Student: The target is glutaredoxin: MADDFLQETPDSTQNRIKNLVEEKPVLLFMKGNKLFPQCGFSNTAVQILESFKIDFETVDVLSDDKIREGVKLYSQWPTIPQLYVAGEFIGGSDIMIEMYQSGELGEMIEKAKADMV

The starting nanobody, numbered sequentially like the target, is: QVQLVETGGGLVQPGGSLRLSCTASGFTSSILYMRWVRQAPGKGLEWLSGILVVNDLTTYADSVKGRFTISRDNAKNTLYLQMNSLQPDDTAVYFCAALARLGPPNDDYENSMTYWGQGTQVTVSS

Predicted complex (target, then binder):
Amino acid sequence: MADDFLQETPDSTQNRIKNLVEEKPVLLFMKGNKLFPQCGFSNTAVQILESFKIDFETVDVLSDDKIREGVKLYSQWPTIPQLYVAGEFIGGSDIMIEMYQSGELGEMIEKAKADMV
Amino acid sequence: QVQLVETGGGLVQPGGSLRLSCTASGFTSSILYMRWVRQAPGKGLEWLSGILVVNDLTTYADSVKGRFTISRDNAKNTLYLQMNSLQPDDTAVYFCAALARLGPPNDDYENSMTYWGQGTQVTVSS
Repeated sequence: MADDFLQETPDSTQNRIKNLVEEKPVLLFMKGNKLFPQCGFSNTAVQILESFKIDFETVDVLSDDKIREGVKLYSQWPTIPQLYVAGEFIGGSDIMIEMYQSGELGEMIEKAKADMV
Repeated sequence: QVQLVETGGGLVQPGGSLRLSCTASGFTSSILYMRWVRQAPGKGLEWLSGILVVNDLTTYADSVKGRFTISRDNAKNTLYLQMNSLQPDDTAVYFCAALARLGPPNDDYENSMTYWGQGTQVTVSS
């Protein structure tokens, strides 16, 4: 009975994720939070984003199993972390590393912040 | 066994155009992200453009935006770079790179690796 009141439908979880990614210019789904990342890949993603000296939002998937599984469906991407910029799925930690090293990620973030102001 | 092969390089006059191709073969798991990178004489690697396979999101370096177009033919597993308005500064070896799965991922592990082609020479000179 308690599980019935807390359980979301897949459609409502997808809508929550859609609202989150569309509201925030830079959003990271991760394990843990900025201060206490709970896996090495999430820590790497946070460190990359912190290097830009910008505000970004995080969602701790360890605190919400519906989001943890739902974000994989939303992006069609099976791993955590997941980065979204201006509502677009960008990638997980491996893609973030490559885009960071190339300078591409910084440009993308700067444009997303400017366009949403 | 895994291969990326670039073709389409050559000599072109300033203002000219070239289309590069990169054919991927031997991949047994998903290709995730493909990109073009160049290396001019005496310089380091310069990223030019990328395409994310899952959603076809394309990105461009400012230096080539508006002149170069990245595209992919899913059926042929081939990446293209259409290069217009070429200038002497575009002279370089052009490389294709692909990030691909090595096997099944899980939510704690991406299980991927970057592969590089051998490159194709583009020379822009009168």

Tutor: All structures and binding outcomes here come from computed predictions, not from measurements.

Student: True or false: changing the binder's Asn55 to Ile, in CDR2, would outperform the starting design.

Tutor: False, it is predicted to underperform badly. Asn55 hydrogen-bonds to the backbone of target Phe89. An Ile side chain cannot do that, which may be why this design finds no reliable placement on the target.

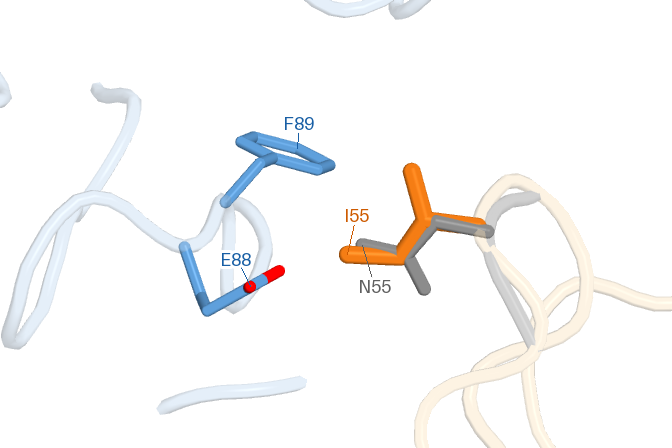
Asn55 to Ile, overlaid on the earlier pose, with the old side chain gray, the new one orange, and target Glu88 and Phe89 blue. The close-ups each come from a single predicted structure, whose polar contacts are dashed; some don't hold up in repeat predictions, and the text doesn't count them.

Student: True or false: Asp107 to Glu, in CDR3, would boost affinity.

Tutor: True, predicted affinity goes up, making this the running best. Both acids form salt bridges with target Lys31, Arg68 and Lys72, lie near Glu69, and share a backbone hydrogen bond with Ile80. The longer Glu adds packing against Lys31 and Ile80, so it probably fits this basic patch more snugly.

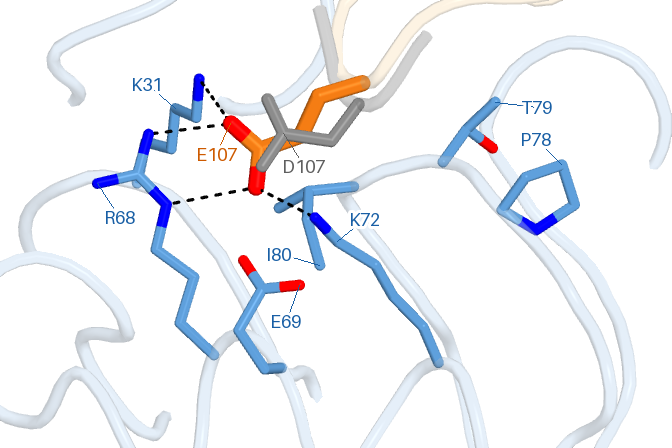
Asp107 to Glu among target Lys31, Arg68, Glu69, Lys72 and Ile80.

Student: What happens to binding when the binder also carries Asn106 to Thr, in CDR3?

Tutor: Binding is predicted to improve, so Thr106 joins the running best. Either residue only grazes target Pro78 and Thr79, leaving no direct explanation. Elsewhere, binder Val54 gains packing with target Trp77, and binder Asp108 with target Cys39, suggesting an indirect effect.

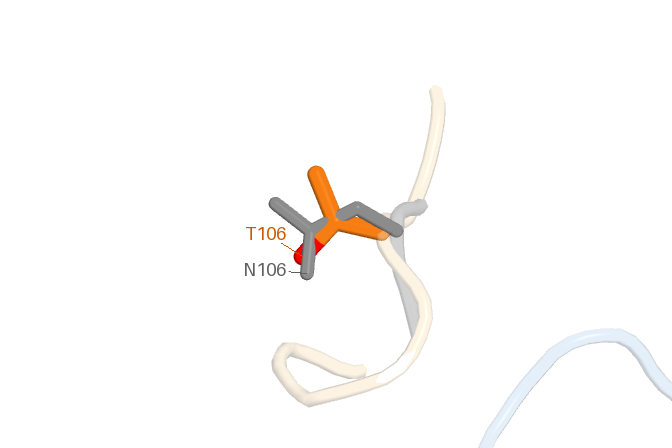
Asn106 to Thr, with no target residue near enough to draw.

Student: True or false: the design with Thr114 to Val, in CDR3, would outperform the running best.

Tutor: False, the two are expected to tie, and Thr114 stays. The similarly shaped Val still rests against target Glu98 but loses the hydrogen bond to it, so that bond seems dispensable.

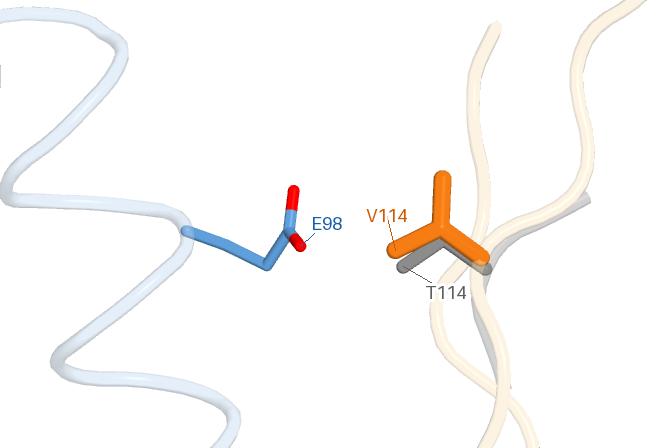
Thr114 to Val beside target Glu98.

Student: True or false: Glu107 to Phe would boost affinity.

Tutor: False; modelled affinity falls sharply. The ring merely brushes target Lys31 and Arg68, and the salt bridges and the backbone bond to target Ile80 disappear. A neutral aromatic seems a poor substitute for an acid among these positive charges.

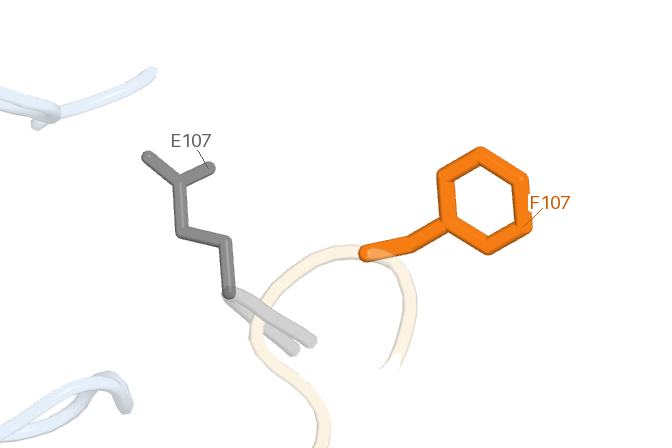
Glu107 to Phe, with the old binder overlaid on the new pose and no target residue near enough to draw.

Student: What happens to binding with Asp108 to Glu, in CDR3?

Tutor: Predicted binding stays level, so Asp108 remains. Both acids form a salt bridge with target Lys31 and lie against it and Cys39. Glu also reaches target Phe41, with no evident benefit.

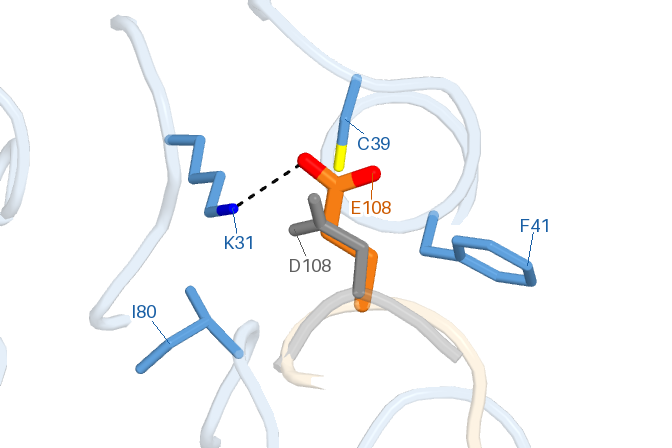
Asp108 to Glu near target Lys31, Cys39, Phe41 and Ile80.

Student: True or false: the design with Ser112 to Arg, in CDR3, would beat the running best.

Tutor: False, it is computed to fall far behind. Ser112 hydrogen-bonds to target Asp94, whereas Arg yields no convincing bound arrangement. Its charge should suit Asp94, so its size may be the trouble.

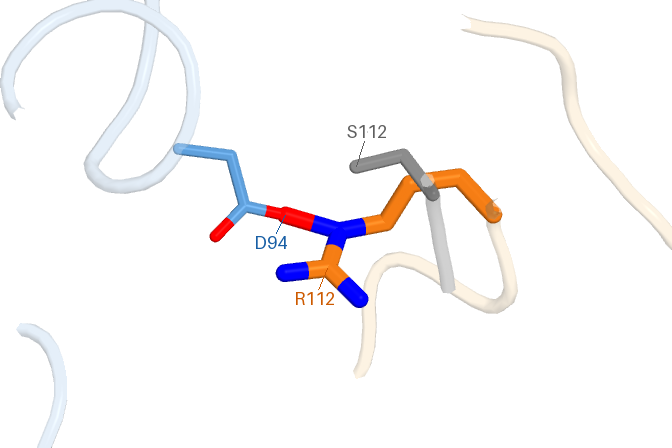
Ser112 to Arg beside target Asp94.

Student: True or false: Tyr33 to Gly, in CDR1, would raise affinity.

Tutor: False; expected affinity drops steeply. Tyr33 lies against target Ile95 and Met99 and hydrogen-bonds to Glu104. Gly has no side chain and keeps no lasting contact, probably leaving that hydrophobic helix surface uncovered.

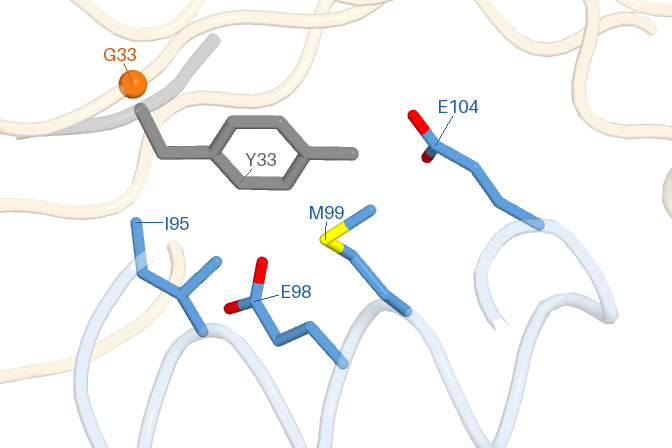
Tyr33 to Gly near target Ile95, Glu98, Met99 and Glu104.

Student: What happens when the binder carries Leu99 to Phe, in CDR3?

Tutor: Predicted binding deteriorates greatly. Phe keeps Leu's contacts with target Asp94 and Ile95 and adds Glu98. However, binder Tyr33, Trp47 and Asp108 lose their packing with target Ile95, Ser102 and Cys39, respectively. The larger ring may wedge the surfaces apart.

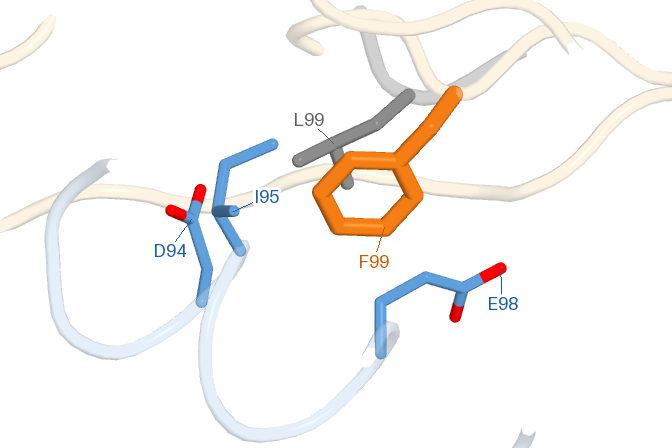
Leu99 to Phe beside target Asp94, Ile95 and Glu98.

Student: True or false: the design with Ser112 to Phe would outperform the running best.

Tutor: False, it is predicted to do far worse. Phe cannot replace Ser's hydrogen bond to target Asp94, and no trustworthy complex emerges. Together with Arg, this suggests the position needs something small and polar.

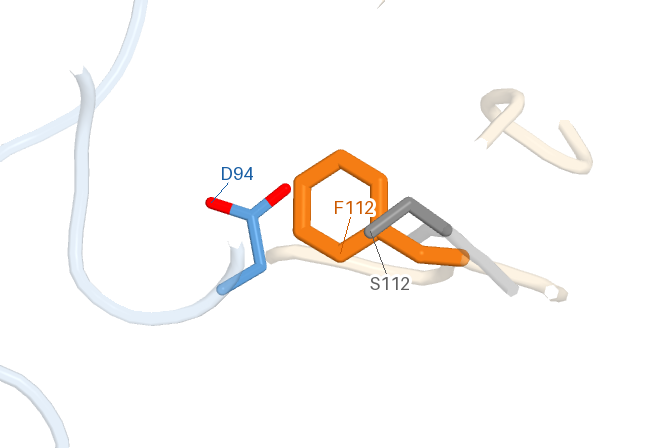
Ser112 to Phe beside target Asp94.

Student: True or false: Tyr33 to Thr would boost affinity.

Tutor: False; computed affinity stays level, and the edit is not kept. Thr holds on to target Ile95, loses Met99, and hydrogen-bonds to Glu98 instead of Glu104. Binder Arg35 gains a salt bridge with target Glu104, so gains and losses may cancel.

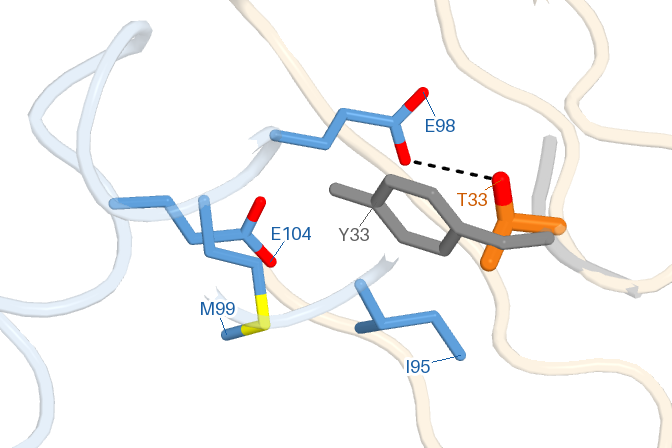
Tyr33 to Thr near target Ile95, Glu98, Met99 and Glu104.

Student: What happens to binding with Leu32 to Asp, in CDR1?

Tutor: It is expected to weaken severely. Both residues touch target Trp77, so the contacts alone don't explain it. Plausibly, Leu suits the aromatic surface, while a carboxylate pays for shedding water there.

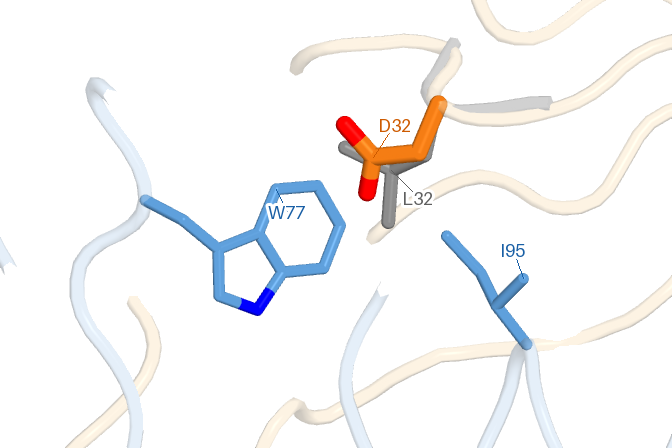
Leu32 to Asp near target Trp77 and Ile95.

Student: True or false: the design with Tyr33 to Arg would beat the running best.

Tutor: True, it is predicted to bind better and becomes the running best. Arg preserves the packing with target Ile95 and Met99 and replaces the hydrogen bond to Glu104 with salt bridges to Glu98 and Glu104. Its long stem and positive tip seem to match a hydrophobic patch edged with acids.

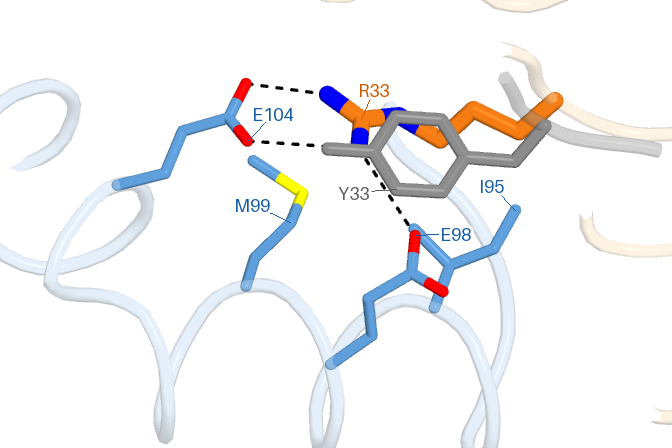
Tyr33 to Arg near target Ile95, Glu98, Met99 and Glu104.

Student: True or false: Glu107 to Tyr would raise affinity.

Tutor: False; predicted affinity goes down. Tyr leans only on target Arg68, giving up the salt bridges and the backbone bond to Ile80. As with Phe, losing the negative charge is a likely cause.

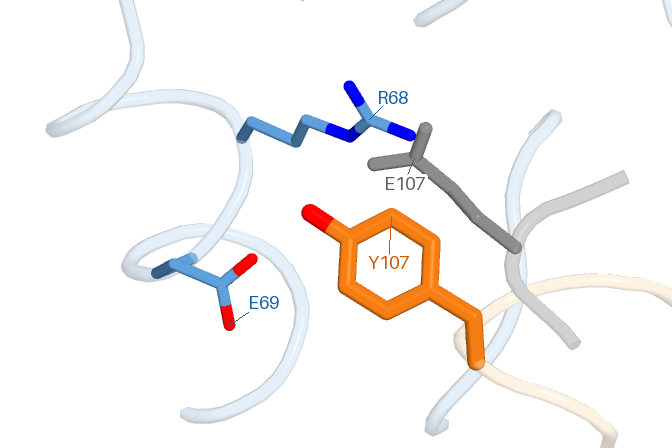
Glu107 to Tyr near target Arg68 and Glu69, with the old binder overlaid on the new pose.

Student: What happens when the binder carries Leu52 to Phe, in CDR2?

Tutor: Modelled binding deteriorates. Leu52 sits against the target's strand residues Phe89 and Ile90. Phe keeps Ile90 but trades Phe89 for the helix residues Ile95 and Met99, which apparently does not make up for the altered fit on the strand.

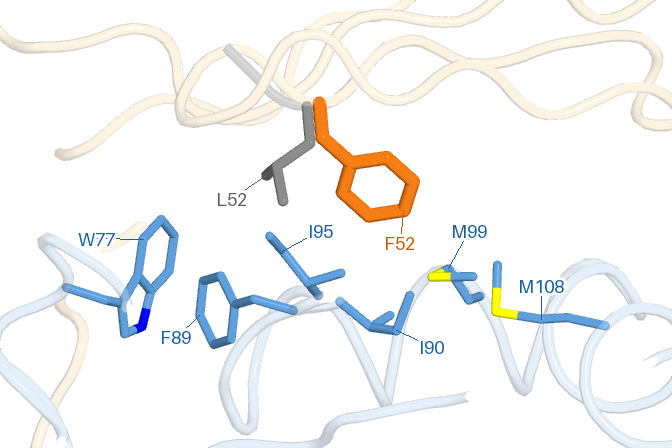
Leu52 to Phe among target Phe89, Ile90, Ile95 and Met99.

Student: True or false: the design with Arg33 to Leu would outperform the running best.

Tutor: False, it is expected to underperform. Leu retains target Met99 but loses Ile95 and the salt bridges to Glu98 and Glu104. Hydrophobicity alone appears insufficient here.

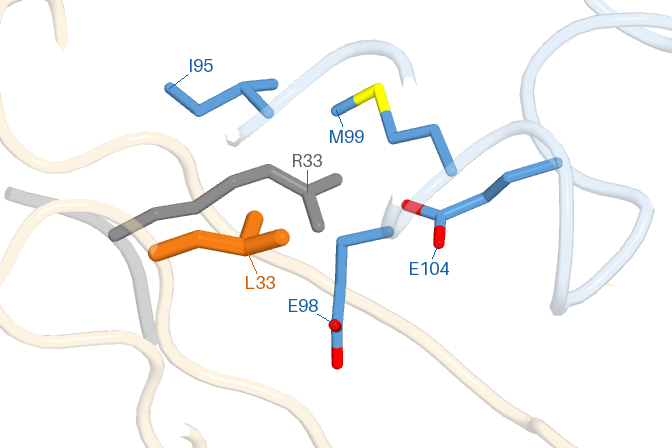
Arg33 to Leu near target Ile95, Glu98, Met99 and Glu104.

Student: True or false: Val54 to Trp, in CDR2, would boost affinity.

Tutor: False; computed affinity declines. Val54 nestles against target Gln76, Trp77 and Phe89. Trp leaves Gln76 and spreads onto Ile90, Gly91 and Ile95. Meanwhile binder Leu52 loses target Phe89, and binder Asp62 loses its salt bridge with target Lys111, so the bulk may disturb the wider fit.

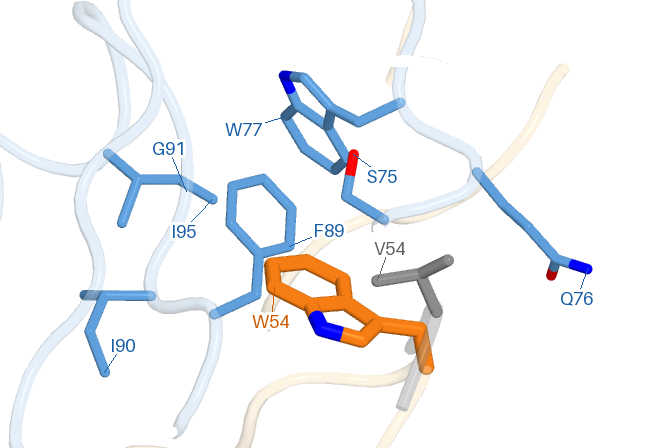
Val54 to Trp among target Gln76, Trp77, Phe89, Ile90, Gly91 and Ile95.

Student: Which design is best overall?

Tutor: The one combining Asp107 to Glu, Asn106 to Thr and Tyr33 to Arg. It has a confidently modelled interface and is predicted to bind far better than the start: QVQLVETGGGLVQPGGSLRLSCTASGFTSSILRMRWVRQAPGKGLEWLSGILVVNDLTTYADSVKGRFTISRDNAKNTLYLQMNSLQPDDTAVYFCAALARLGPPTEDYENSMTYWGQGTQVTVSS

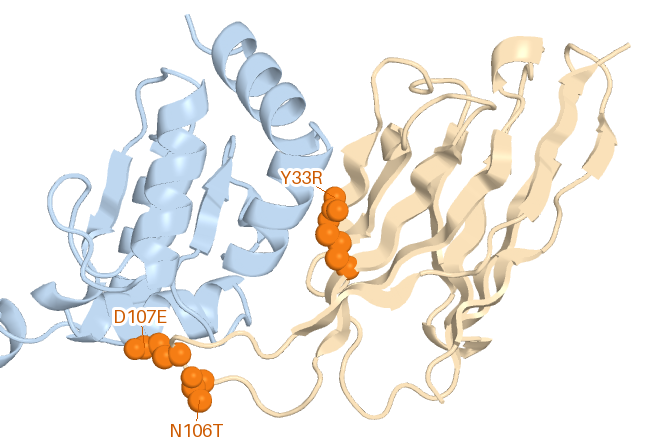
The whole final complex, with the target pale blue, the binder pale orange, and the changed side chains Arg33, Thr106 and Glu107 as orange spheres.

Student: What does this target want from a binder?

Tutor: The predictions favor matching charges: binder Glu107 against target Lys31, Arg68 and Lys72, either acid at binder position 108 beside Lys31, and binder Arg33 across target Ile95 and Met99, reaching Glu98 and Glu104. They also prefer Thr to Asn at binder position 106, for unclear reasons, while 114 accepts Thr or Val.

Elsewhere on the binder, they favor the modest aliphatic side chains of Leu32, Leu52, Val54 and Leu99, and the compact hydrogen-bonding ones of Asn55 and Ser112. They disfavor aromatics at 52, 54, 99 and 107, bulk at 112, Ile at 55, an acid at 32, and a residue at 33 that offers the target's nearby acids no polar partner.